A phenylalanine near the start of the target chain lay at the heart of the binding site, in a hydrophobic surface edged with charged residues. The target was a winged helix-turn-helix transcriptional regulator from Bacillota, and the binder was a 68-residue minibinder. All structures and outcomes here are predictions from a structural model, plausible but never checked by experiment.

Target sequence: MEHVFIENAKLFKALGDPKRLKIIELLSKGEMCACKILEAFEMSQSTLSHHLKILSDCGLIKGRNEGKWIHYSLNKDNLEKIQQLLEGLNK

Starting binder sequence: MDEIERRAEEAARFIRERSENPEIVSIADTGASFLRDGQAESPLVRRLLGSYNGALANIVALEEAANQ

Modelled complex:
């Protein structure tokens, strides 16, 4: 079981931050451009980009390029797979 | 408080009492607090966080048993 934590460490760490959880909650309501997401926080654009990259790298969100802004949405297919993985670990 | 919130809190407490890894403790506390403070309104996020804390608690329990 230590092996399972190591294999999923990126996921566990990505979800272990209150700002990243708030990003996921905001995106649960629909796709948002990075500019609108930034309005919900007191942080720099570069700091937000860092959080979005962490979430994207572990497959929790996906980006769509449109103009000079990236539009983000939840990766719902992956979230369902992640949910099934987590439920399996609860057994 | 609903069952998801209660289970997430119990999992976080279990982890805090048994884990020597402060990062895992902090991760579990973060999820439980997000639920307790009413910040997780979507069912998808609530279910995710509940399962997440449960999975961490199970990993901690299995590591404890393996070390005995």
């Amino acid at each position: 079981m230590e092996h399972v934590f190591i294999e999923n460490a990126k996921l566990f760490k990505a979800l272990g931050d209150p700002k990243r959880l708030k990003i996921i909650e905001l995106l649960s309501k629909g796709e948002m451009c990075a500019c609108k997401i930034l309005e919900a926080f007191e942080m720099s654009q570069s700091t937000l980009s860092h959080h979005l990259k962490i979430l994207s790298d572990c497959g929790l969100i996906k980006g769509r390029n449109e103009g000079k802004w990236i539009h983000y949405s939840l990766n719902k297919d992956n979230l369902e797979k992640i949910q099934q993985l987590l439920e399996g670990l609860n057994k | 408080m609903d069952e998801i919130e209660r289970r997430a809190e119990e999992a976080a407490r279990f982890i805090r009492e048994r884990s020597e890894n402060p990062e895992i403790v902090s991760i579990a506390d973060t999820g439980a607090s997000f639920l307790r403070d009413g910040q997780a309104e979507s069912p998808l996020v609530r279910r995710l966080l509940g399962s997440y804390n449960g999975a961490l608690a199970n990993i901690v329990a299995l590591e404890e048993a393996a070390n005995q």

That phenylalanine, target F12, lay against Y52, L56 and I59 of the binder's helix 3. Binder helix 2 reached target K13, G16 and P18, and the connecting loop met target E25. Each variant was built on and compared with the template, the best design so far.

## Variant 1

E23->V + R47->K + L49->P was far inferior to the starting design by the score. No reliable pose emerged. Valine could not keep the salt bridge to target K13, and proline may have distorted helix 3 where leucine had touched target L21.

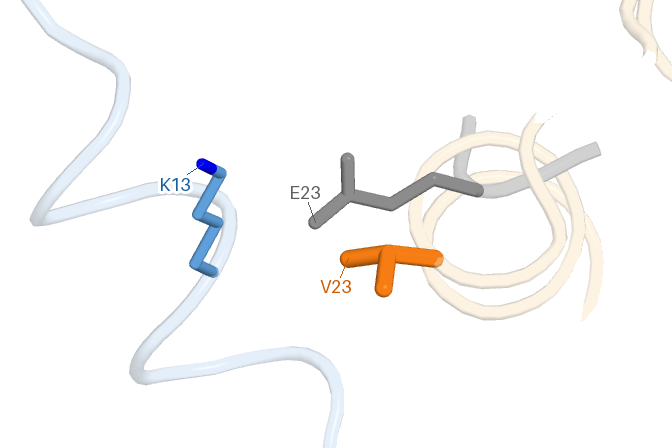
E23->V beside target K13, overlaid on the earlier pose, with the old side chain gray, the new one orange and the target blue. In every panel, a dashed line is a polar contact in that particular model; some don't hold up in repeat predictions, and the text doesn't count them.

## Variant 2

With E23->D + T30->E + L48->F, the modelled interface deteriorated sharply. The shorter D23 no longer reached target K13, and E30 lost contact with target D17, a like charge. F48 added packing on target L79, I82 and L86, but binder I24 and L56 left target F5.

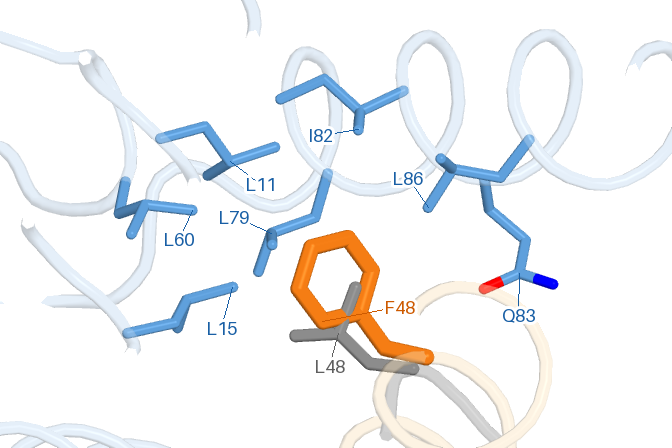
L48->F among target L15, L79, I82 and L86.

## Variant 3

Q39->G + S51->T + N58->L was expected to be a much weaker binder. T51 kept serine's hydrogen bonds and added packing, while G39 remained peripheral. L58 could not reproduce asparagine's hydrogen bonds to the backbone of target L89 and N90, and binder A55 and L56 also lost contacts.

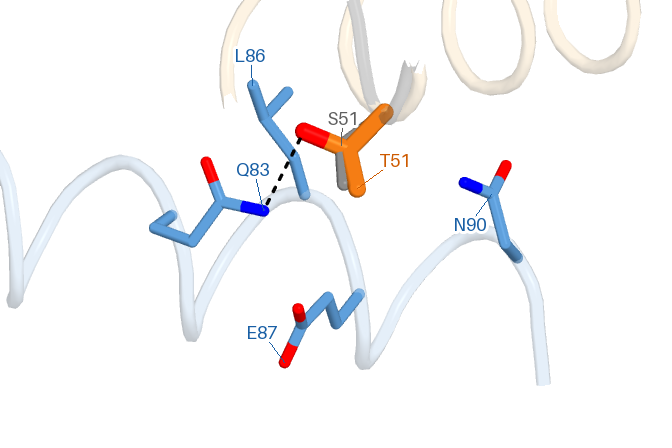
S51->T with target Q83, L86, E87 and N90.

## Variant 4

Q39->R + E41->K + G50->L improved the modelled interface and became the template. K41 kept the backbone hydrogen bond to target E25 while removing a like charge beside it, plausibly easing repulsion. R39 only grazed the target. L50 made no lasting contact, though replacing glycine may have steadied helix 3.

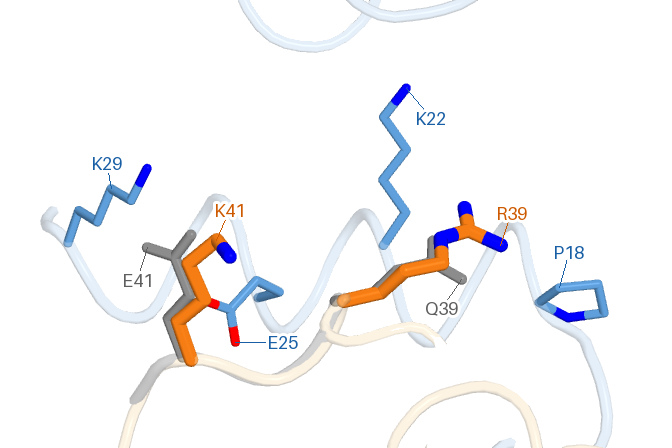
E41->K + Q39->R near target P18, K22 and E25.

## Variant 5

By the score, T30->S + F34->I + I59->Y was far inferior. The smaller S30 gave up threonine's packing on target G16, D17 and P18, I34 lost target K22, and Y59 kept target F5 but not V4 or F12. The binder shifted, breaking its salt bridge to target K13.

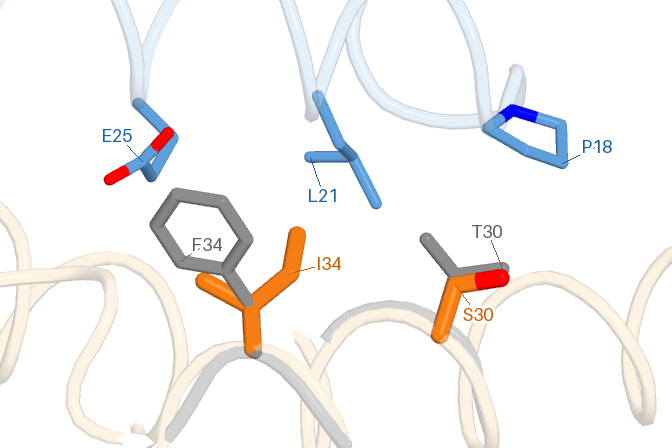
T30->S + F34->I near target P18, L21 and E25, with the old binder overlaid on the new pose.

## Variant 6

A much weaker binder was predicted for E23->L + F34->K + K41->N. The model could not place it with confidence. Leucine removed the charge that had paired with target K13, and lysine was probably a poor replacement for a ring lying on target L21 and K22.

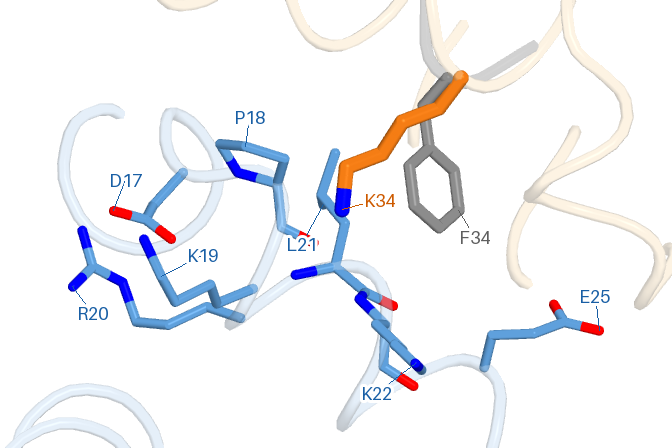
F34->K near target L21, K22 and E25, overlaid on the earlier pose.

## Variant 7

R39->G + Y52->L + N58->K was superior by the score and became the template, retaining K41 and L50. L52 gave up tyrosine's hydrogen bond to the backbone of target F12 but packed on target L86 as well as F12 and L15, suggesting a better fit to this hydrophobic patch. K58 still lay against target L89 and N90, G39 stayed peripheral, and binder S42 gained a hydrogen bond to target E25. No single swap could be credited.

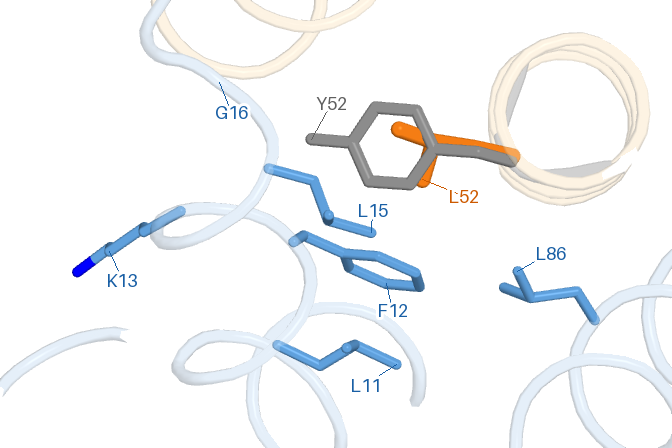
Y52->L among target F12, L15 and L86.

## Variant 8

The modelled interface deteriorated with I27->E + L44->H + I59->V. E27 lost target F5 and put a charge against target F12 and G16, probably at a cost in desolvation. The shorter V59 traded target M1, V4 and F12 for F5 alone, while position 44 remained marginal.

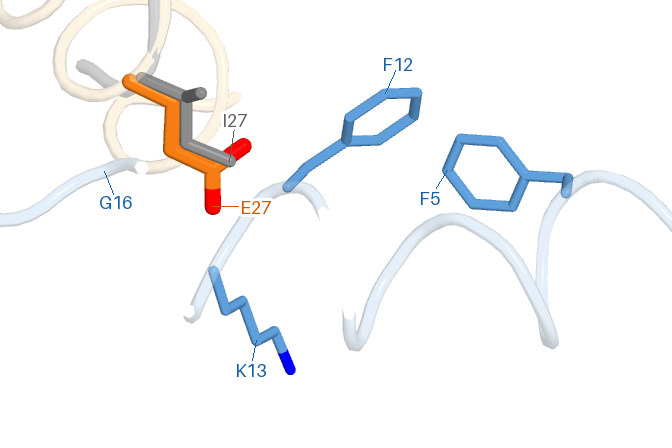
I27->E near target F5, F12 and G16.

## Variant 9

F34->L + V45->Y + L52->M was expected to bind far more weakly. No dependable pose was found, leaving the cause uncertain. All three swaps reshaped hydrophobic contacts, and tyrosine may have been too large where valine had met target I24.

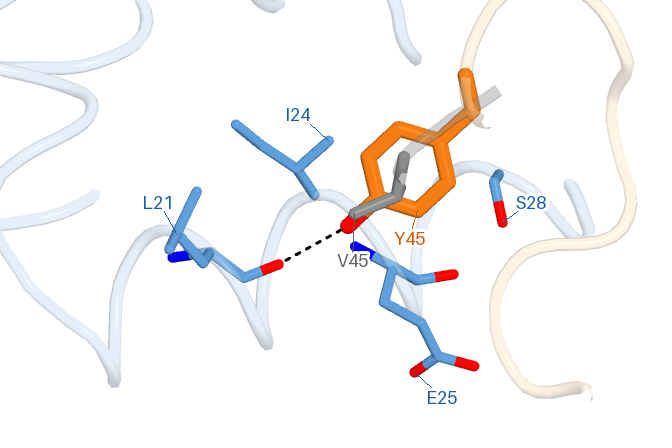
V45->Y near target L21, I24, E25 and S28.

## Variant 10

K41->H + L52->F + A55->F proved far inferior by the score. H41 kept the backbone bond to target E25. F52 added target L11 and F55 added target F12, yet binder E23 and I24 lost target K13 and F5. The two rings may have wedged helix 2 away.

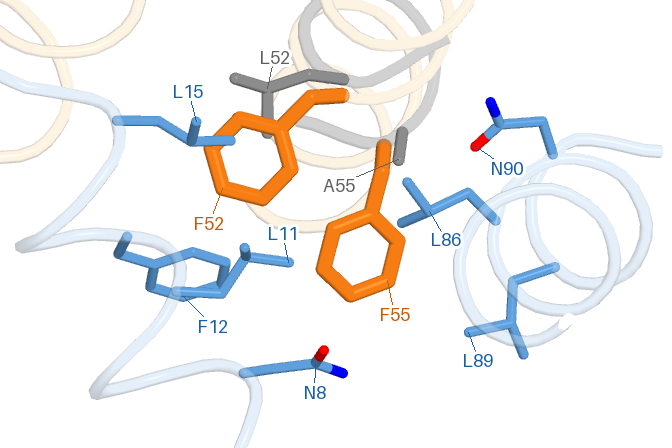
A55->F + L52->F among target L11, F12, L86 and L89.

## Variant 11

F34->Y + V45->N + V60->W greatly worsened the modelled interface. Y34 kept its packing and added a hydrogen bond to the backbone of target K22. N45 exchanged hydrophobic contact with target I24 for a bond to target E25, which binder S42 partly released. W60 found no stable partner.

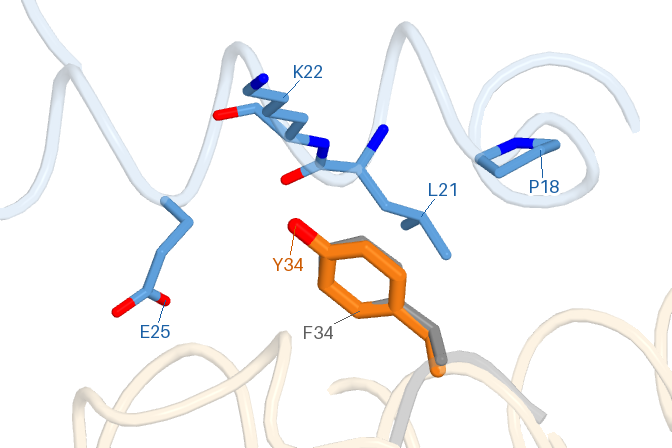
F34->Y with target L21, K22 and E25.

## Variant 12

K41->H + R47->S + E63->M scored about level with the template and was not kept. H41 again held the backbone bond, making it an unlikely culprit in variant 10. S47 gave up the salt bridge to target E87 and hydrogen-bonded to target Q83, while M63 touched target E2 as well as M1.

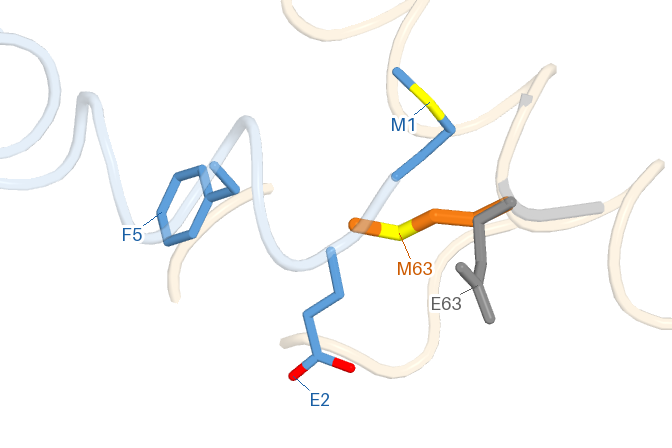
E63->M beside target M1, E2 and F5.

## Variant 13

Predicted binding was much weaker for F34->W + A40->N + G54->T. The larger W34 traded target K22 for E25, N40 stayed marginal, and T54 pressed on target N90. Binder K41, A55 and K58 each lost a contact, suggesting that added bulk had disturbed the fit.

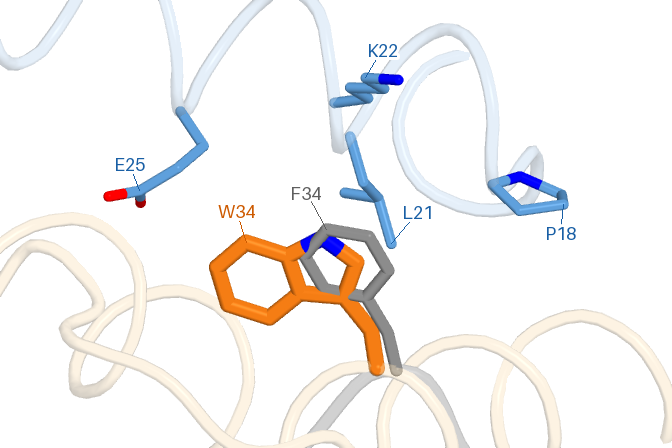
F34->W near target L21, K22 and E25.

## Variant 14

I24->L + L48->V + K58->M left the score essentially unchanged, and the template stood. L24 still packed on target F5, and M58 on target L89 and N90, as suited side chains of similar reach. The shorter V48 touched target Q83 instead of L15.

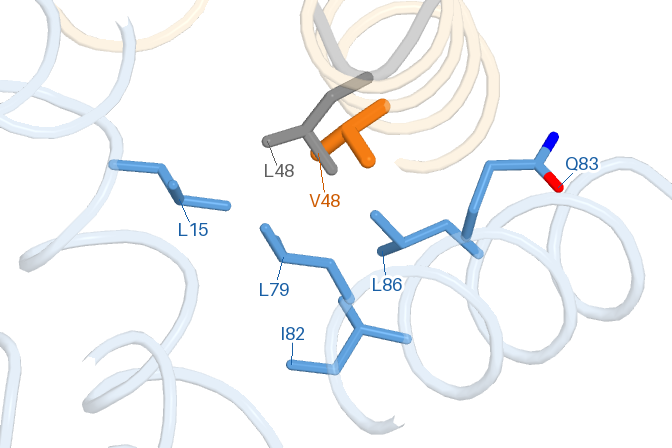
L48->V near target L15, Q83 and L86.

## Variant 15

F34->Y + L44->I + K58->Q was expected to bind about as well as the template, which was retained. Y34 repeated its earlier contacts, pointing to the swaps at 45 or 60 as the trouble in variant 11. I44 packed on target L74, and Q58 added a bond to the backbone of target K91, without net gain.

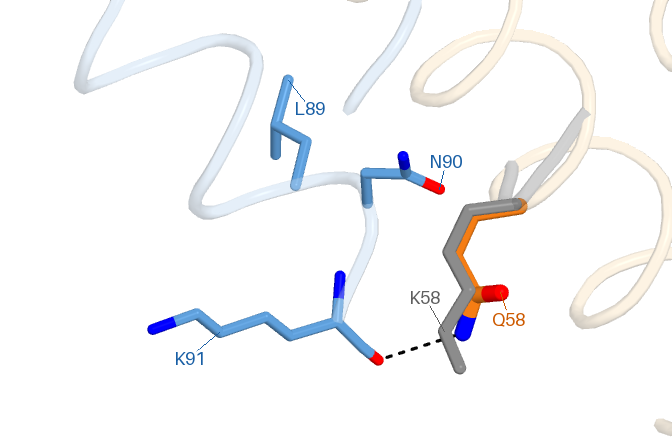
K58->Q with target L89, N90 and K91.

## Variant 16

The score fell steeply for F34->A + S42->W + L56->N. The complex had no well-defined pose. Alanine removed the ring from target L21 and K22, tryptophan removed the hydroxyl beside target E25, and asparagine made polar a position that had covered target F5 and F12.

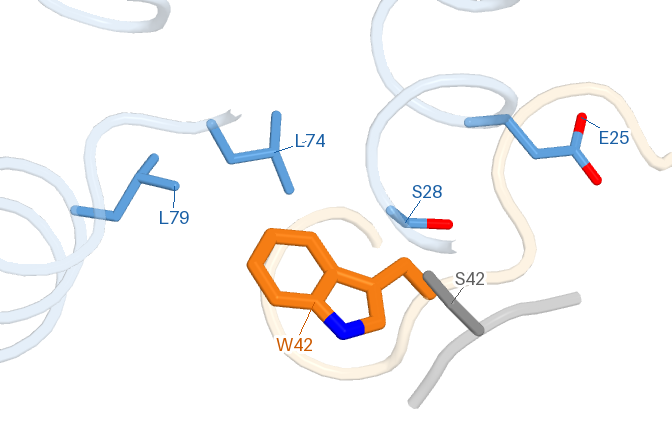
S42->W near target E25, S28, L74 and L79.

## Variant 17

With F34->M + K41->N + V60->T, the modelled interface deteriorated greatly. M34 still covered target L21 and K22, but N41 lost the backbone bond to target E25, and T60 made no lasting contact. Binder E23 and I24 also left target K13 and F5, distant losses that the local changes did not readily explain.

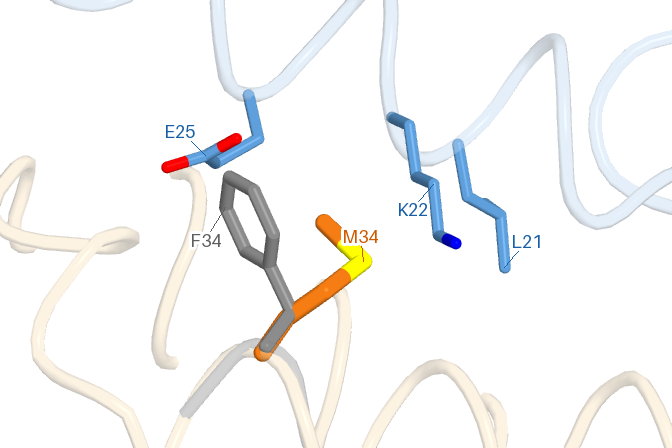
F34->M with target L21, K22 and E25, with the old binder overlaid on the new pose.

## Variant 18

T30->S + G31->N + L56->V was predicted to be a far weaker binder. Lacking threonine's methyl group, S30 again only brushed the target near P18. N31 brought a polar group close to target F12, L15 and L21, and the shorter V56 lost target F5, as did binder I24.

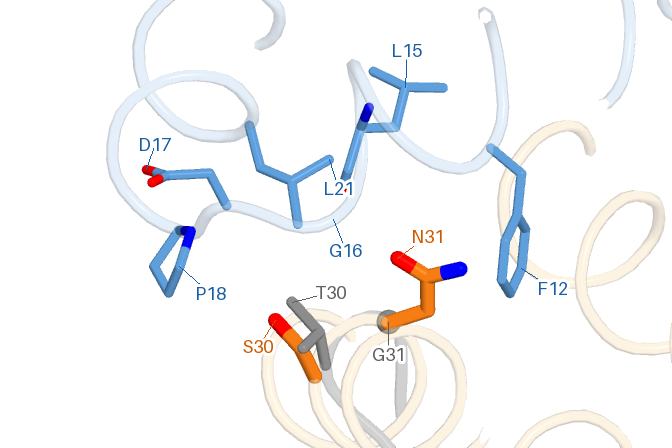
T30->S + G31->N near target F12, L15, G16, P18 and L21.

## The final design and what the target favored

Variant 7 was the best design overall, far superior to the start by the score and with a confidently predicted interface. It carried Q39->G + E41->K + G50->L + Y52->L + N58->K.

Final binder sequence: MDEIERRAEEAARFIRERSENPEIVSIADTGASFLRDGGAKSPLVRRLLLSLNGALAKIVALEEAANQ

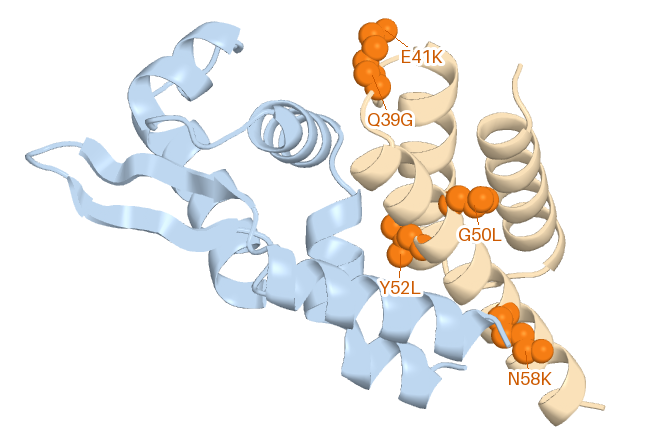
The final complex, with the target pale blue, the binder pale orange and side chains that differ from the start as orange spheres.

Because swaps came in groups, the preferences at single positions were inferences. The predictions favored an aliphatic core: binder I24, I27, L52, L56 and I59 over the patch formed by target F5, F12 and L15, with a small A55 against target L86 and L89. They also favored binder V45 on target I24, T30 on target G16 to P18, and phenylalanine or tyrosine at binder position 34 on target L21 and K22.

At the rim, they favored binder E23 paired with target K13, and S42 with lysine or histidine at 41 beside target E25. Binder positions 47, 58 and 63 accepted some variety, as did 24 and 48 among aliphatic residues.

The changes to avoid, on these predictions, were polar groups or extra rings in the core, proline in helix 3, and shorter side chains at binder positions 23, 30, 56 and 59. New local contacts did not rescue any variant that had lost the binder's hold on target K13.